Antibody recognition of an XRE family transcriptional regulator

The surface covered by this antibody Fv lay mainly on helices of an XRE family transcriptional regulator from Massilia. It ran from a pair of acidic side chains past threonine and alanine to two lysines, with methionine and phenylalanine on a neighbouring stretch. All structures and outcomes described here were computed, and none was measured.

Target sequence: MSTTTTDRKFVTIDVNNPAYNVGELLDTVMAKLAVKNDAALSRELGVSPTIVSNIRNVKVALSAAMMIRIHDVADMSITTIRSFLIAPPK

Starting design: VH: EVQLVQSGAEVKKPGESLKISCKGSGYTYIISWIGWVRQMPGKGLEWMGIIRAYDSDTRYSPSFQGQVTISADKSITTAYLQWSSLKASDTAMYYCARVRYKGGIWFLTLWGQGTLVTVSS VL: DIVMTQTPLSSPVTLGQPASISCRSSQSLTDDDGDTYLSWLQQRPGQPPRLLIYEASKRHSGVPDRFSGSGAGTDFTLKISRVEAEDVGVYYCMQTYDNNWTFGGGTKVEIK

Numbering is sequential along each chain and follows no antibody convention. At the start, heavy-chain Arg98 and Arg100 formed salt bridges with target Glu24 and Asp27, while heavy-chain aromatic rings covered target Thr28 and Ala31. Light-chain Asp31, Asp33 and Asp35 paired with target Lys36. Each design was built from, and compared with, the best so far, called the reference.

Design 1. Heavy-chain Y54F with light-chain D98T outperformed the start in silico and became the reference. Heavy-chain Phe54 kept the tyrosine's packing against target Thr28, Met76 and Thr80 and added Lys32, although hydrogen bonds to target Glu24 and Lys36 were lost elsewhere. Light-chain position 98 had no steady target contact in either form. A less polar ring may suit this patch, but neither substitution was tested alone.

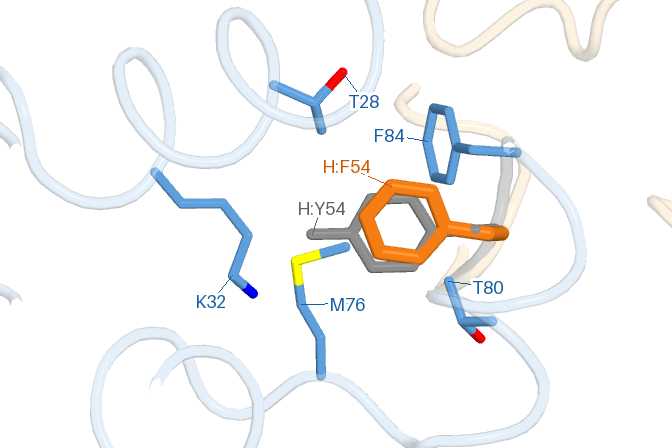
Heavy-chain Y54F is shown with the old side chain gray, the new one orange, and target Thr28, Lys32, Met76, Thr80 and Phe84 blue. Throughout, dashed lines are the polar contacts of just the one model drawn; a bond that most other predictions lack is treated as absent in the text.

Design 2. Heavy-chain I30E/F107Y gave a predicted loss and was set aside. Heavy-chain Ile30 had rested on target Phe84, whereas glutamate touched and hydrogen-bonded to target Ser83. Neither ring at heavy-chain position 107 engaged the target steadily. The new polar contact may have been a poor exchange for hydrophobic packing.

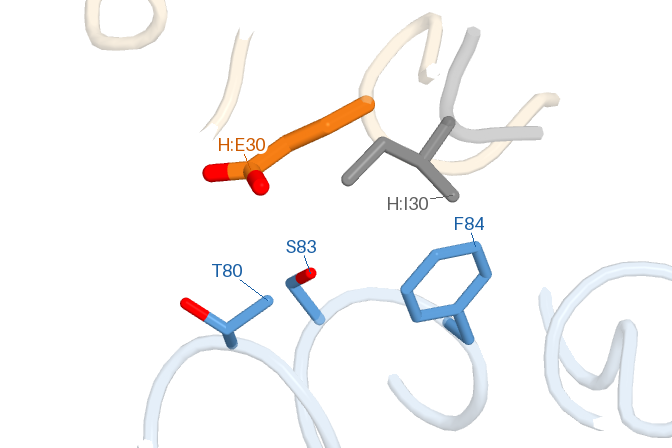
Heavy-chain I30E is shown beside target Thr80, Ser83 and Phe84.

Design 3. Heavy-chain S32Y/K102R was far inferior by the score and was dropped. Heavy-chain Ser32 had hydrogen-bonded to target Thr28, but tyrosine only grazed target Glu24, and neighbouring heavy-chain Ile30 and Trp33 lost their packing. At heavy-chain position 102, both residues merely brushed target Asp27. The bulky ring probably disturbed a loop that had lain close to the surface.

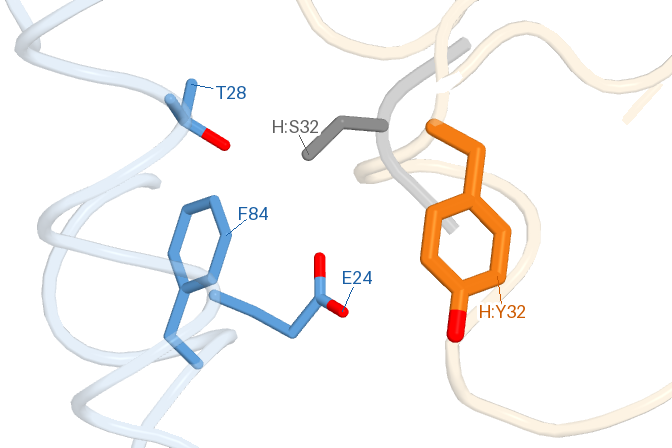
Heavy-chain S32Y appears with target Glu24, Thr28 and Phe84.

Design 4. Heavy-chain W106F with light-chain Y37D was predicted to impair binding greatly, so the reference stood. The smaller ring lost the tryptophan's contact with target Ala31. Light-chain Asp37 did not pair with target Lys36, which the tyrosine had skimmed, and the salt bridge from light-chain Asp35 disappeared. Reduced packing, crowded negative charge or both could have been responsible.

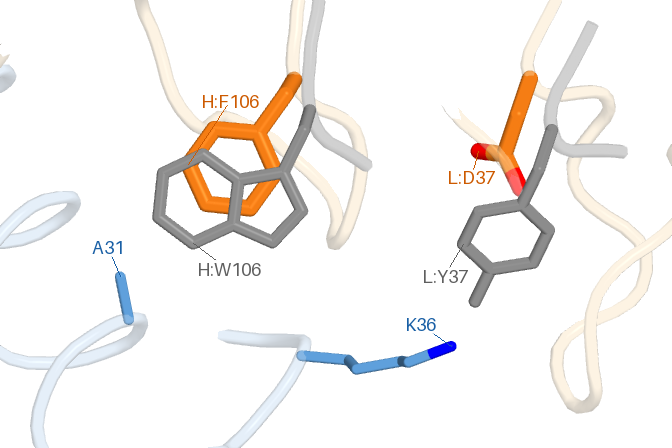
Heavy-chain W106F and light-chain Y37D are drawn with target Ala31 and Lys36.

Design 5. Heavy-chain W106I with light-chain D35W brought a large predicted loss and was discarded. The substitutions removed a ring that had covered target Ala31 and a carboxylate that had paired with target Lys36. The complex could not be modelled reliably, leaving any new contacts unknown.

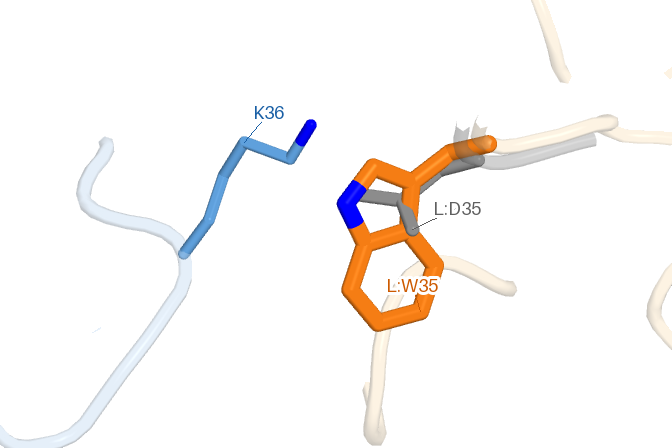
Light-chain D35W is laid onto the earlier design's pose beside target Lys36.

Design 6. Heavy-chain W33Y was predicted to improve binding and was carried into the reference. Tryptophan had lain against target Thr28 and Ala31, while tyrosine retained only Ala31. The gain belonged to this one substitution, yet the contacts did not explain it. A smaller ring may simply have been easier to accommodate.

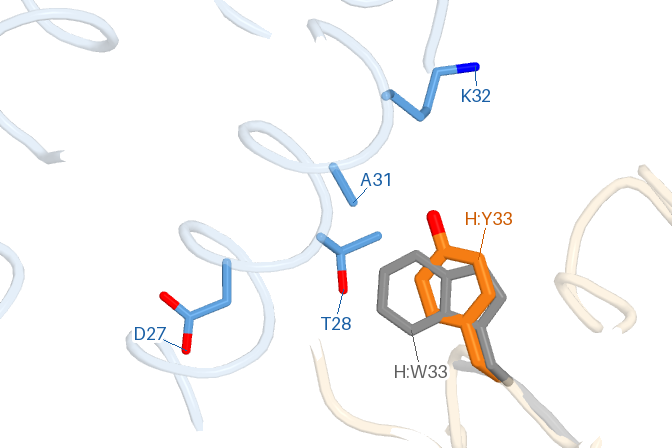
Heavy-chain W33Y is shown with target Asp27, Thr28, Ala31 and Lys32.

Design 7. Heavy-chain Y29W/R52Y underperformed by a wide margin in silico and was not kept. Heavy-chain position 29 lost its contact with target Asn21. Heavy-chain Arg52 had packed against target Lys32 despite their like charges, and tyrosine touched both that lysine and target Thr28. However, the antibody shifted, and heavy-chain Phe54 left target Thr28 and Met76. Any relief of repulsion was apparently outweighed.

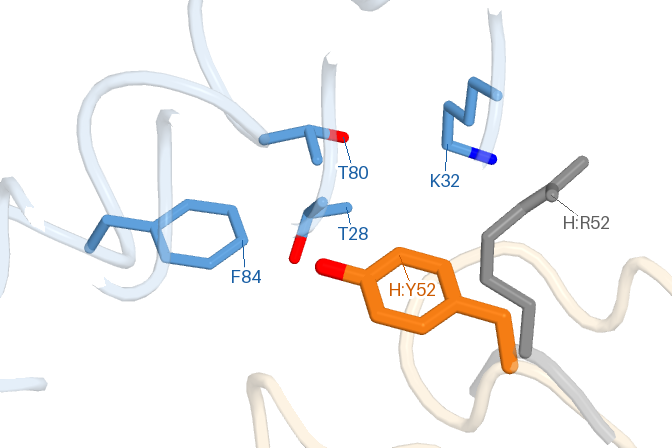
Heavy-chain R52Y appears with target Thr28, Lys32, Thr80 and Phe84.

Design 8. Heavy-chain F54Y/Y101F was much inferior by the score, leaving the reference unchanged. The restored heavy-chain Tyr54 exchanged target Lys32 for Phe84. Heavy-chain Phe101 still covered target Met30 and Ala31 but lacked the hydroxyl that had bonded to the backbone of target Val35. That bond plausibly mattered, although the accompanying reversion may have shared in the loss.

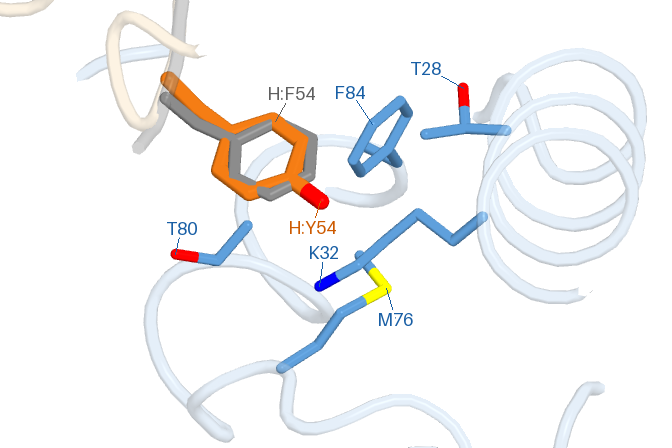
Heavy-chain F54Y is drawn with target Thr28, Lys32, Met76, Thr80 and Phe84.

Design 9. Heavy-chain T28D/Y101M produced a large predicted loss and was dropped. Heavy-chain Thr28 had touched target Ala19, and aspartate put a charge in its place. Methionine could supply neither the ring nor the hydroxyl of heavy-chain Tyr101. With no dependable model of the complex, these remained possible explanations only.

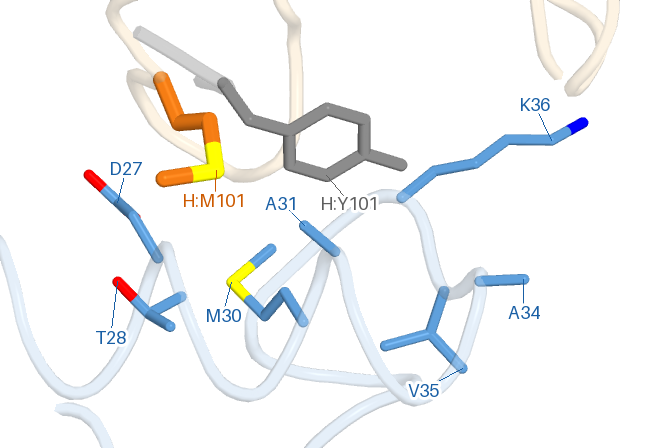
Heavy-chain Y101M is shown with target residues including Met30, Ala31 and Val35.

Design 10. Heavy-chain R98H/G104W was predicted to impair binding severely and was set aside. In the reference, heavy-chain Arg98 paired with target Glu24, and heavy-chain Gly104 shared a backbone-to-backbone hydrogen bond with target Lys36. Histidine is shorter than arginine and mostly neutral, while tryptophan adds bulk and restricts the backbone. Either could have disrupted the fit, but the antibody's placement was too uncertain to tell.

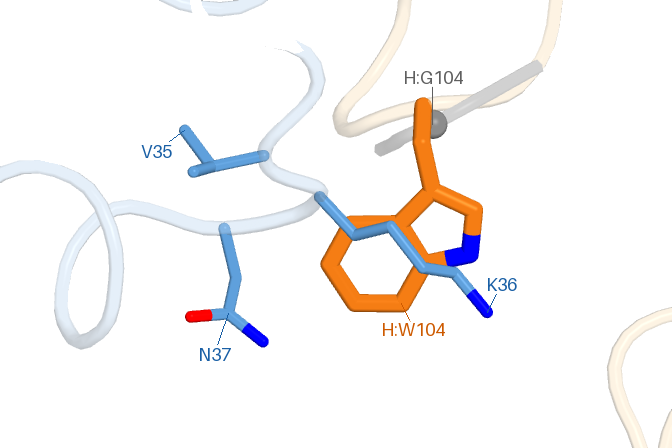
Heavy-chain G104W is laid onto the earlier design's pose near target Val35, Lys36 and Asn37.

Design 11. Heavy-chain F54I/Y101H greatly underperformed in silico, and the reference stayed. Isoleucine removed the flat ring beside target Met76 and Thr80, and histidine was probably too short to reproduce the tyrosine's bond to target Val35. No trustworthy arrangement of the complex emerged to check either idea.

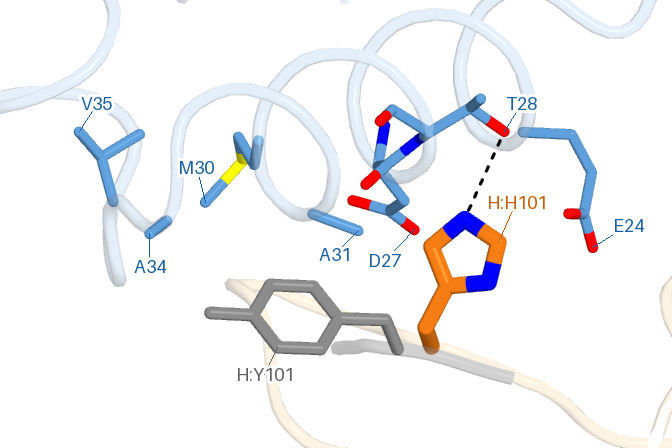
Heavy-chain Y101H appears with target residues including Asp27, Met30, Ala31 and Val35.

Design 12. Heavy-chain D55L caused a large predicted loss and was discarded. Aspartate had formed a salt bridge with target Lys32, whereas leucine made only glancing contact with that lysine and target Met76. Heavy-chain Arg52, Phe54 and Gly104 also lost contacts. The carboxylate probably steadied this region by offsetting the adjacent positive charges of target Lys32 and heavy-chain Arg52.

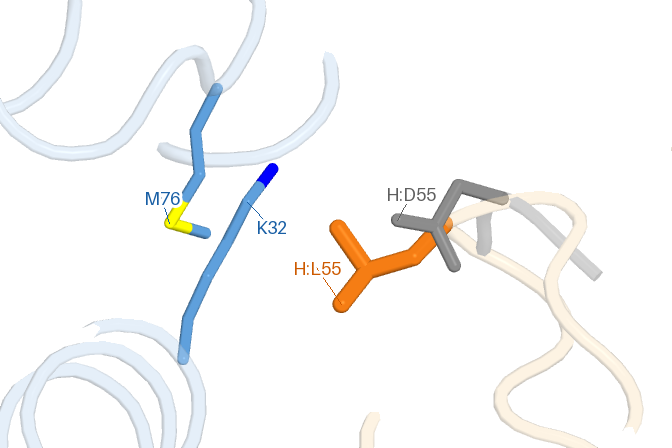
Heavy-chain D55L is drawn beside target Lys32 and Met76.

Design 13. Heavy-chain Y29N/Y33F was superior by the score and became the reference. Heavy-chain position 29 moved its contact from target Asn21 to Pro88, and heavy-chain Phe33 reached target Thr28 as well as Ala31. Heavy-chain Ser32 gained a hydrogen bond to target Glu24 and packing against target Phe84. The loop appeared to sit more snugly, though the credit could not be divided between the substitutions.

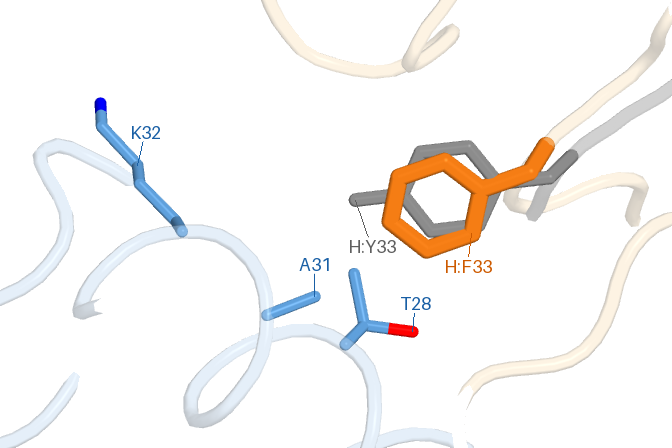
Heavy-chain Y33F is shown with target Thr28, Ala31 and Lys32.

Design 14. Heavy-chain T28N/I30E underperformed in silico and was not retained. Heavy-chain position 28 traded target Ala19 for Pro88. Heavy-chain Glu30 gave up the isoleucine's packing against target Ser83 and Phe84 and scarcely reached target Asn21 and Glu24. Heavy-chain Asn29 gained hydrogen bonds to the target backbone, but heavy-chain Asp55 lost its salt bridge. As in design 2, glutamate seemed ill suited to a nonpolar site, though it was never tested alone.

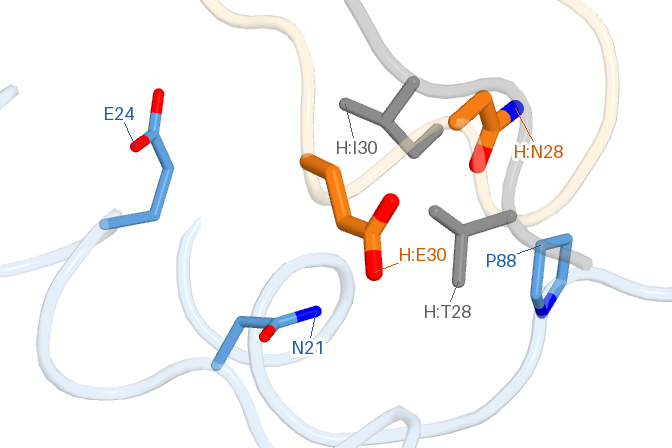
Heavy-chain T28N/I30E appears with target Asn21, Glu24 and Pro88, with the old binder laid onto the new pose.

Design 15. Heavy-chain N29A/F54Q was far inferior by the score and was dropped. Alanine lost the asparagine's contact with target Pro88. Glutamine kept target Thr80 but none of the phenylalanine's other partners. A new salt bridge from heavy-chain Arg100 to target Glu24 apparently could not make up for the lost packing.

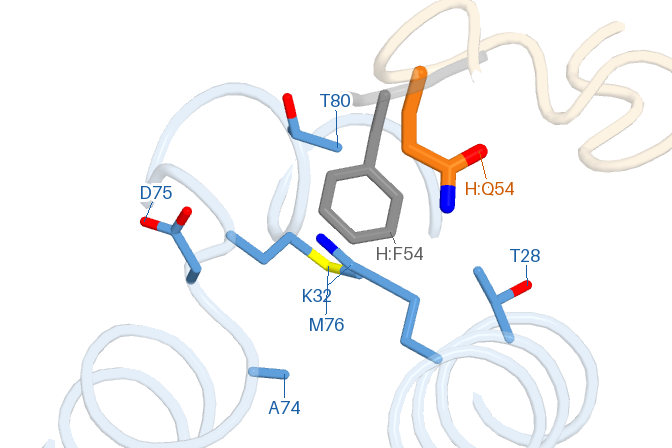
Heavy-chain F54Q is drawn with target residues including Thr28, Lys32, Met76 and Thr80.

Design 13 was the best overall and represented a large predicted gain over the start. It carried heavy-chain Y29N/W33F/Y54F and light-chain D98T, and its interface was modelled with confidence.

Final design: VH: EVQLVQSGAEVKKPGESLKISCKGSGYTNIISFIGWVRQMPGKGLEWMGIIRAFDSDTRYSPSFQGQVTISADKSITTAYLQWSSLKASDTAMYYCARVRYKGGIWFLTLWGQGTLVTVSS VL: DIVMTQTPLSSPVTLGQPASISCRSSQSLTDDDGDTYLSWLQQRPGQPPRLLIYEASKRHSGVPDRFSGSGAGTDFTLKISRVEAEDVGVYYCMQTYTNNWTFGGGTKVEIK

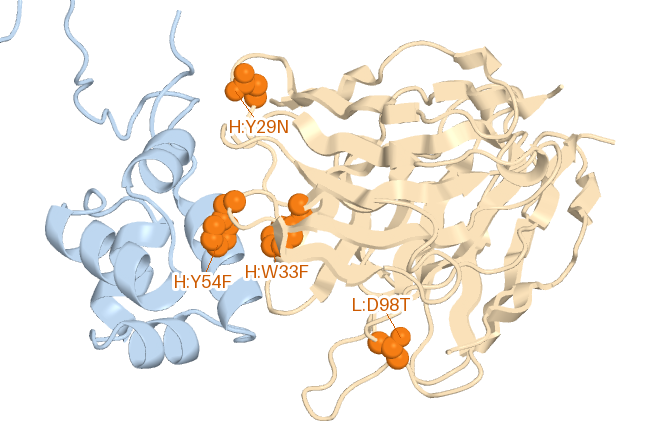
The final complex is shown with the target pale blue, the binder pale orange and the side chains that differ from the start as orange spheres.

The predictions favoured compact aromatic rings over the target's Thr28, Ala31 and Met76, with phenylalanine at heavy-chain positions 33 and 54. Beside these they favoured a small hydrogen-bonding residue, heavy-chain Ser32, and hydrophobic heavy-chain Ile30 against target Phe84. The best design also retained heavy-chain Trp106 on target Ala31 and heavy-chain Tyr101, whose hydroxyl reached the target backbone.

Complementary charges completed the modelled interface: heavy-chain Arg98 and Arg100 for target Glu24 and Asp27, heavy-chain Asp55 for target Lys32, and light-chain Asp31, Asp33 and Asp35 for target Lys36. The predictions disfavoured removing such charges where this was tried. In the heavy chain, they also went against glutamate at position 30, bulk at 32 or 104, a nonaromatic residue at 54, and the replacements tried at 101 and 106. Only heavy-chain W33Y and D55L were tested singly, so the other preferences remained inferences from paired substitutions and modelled contacts.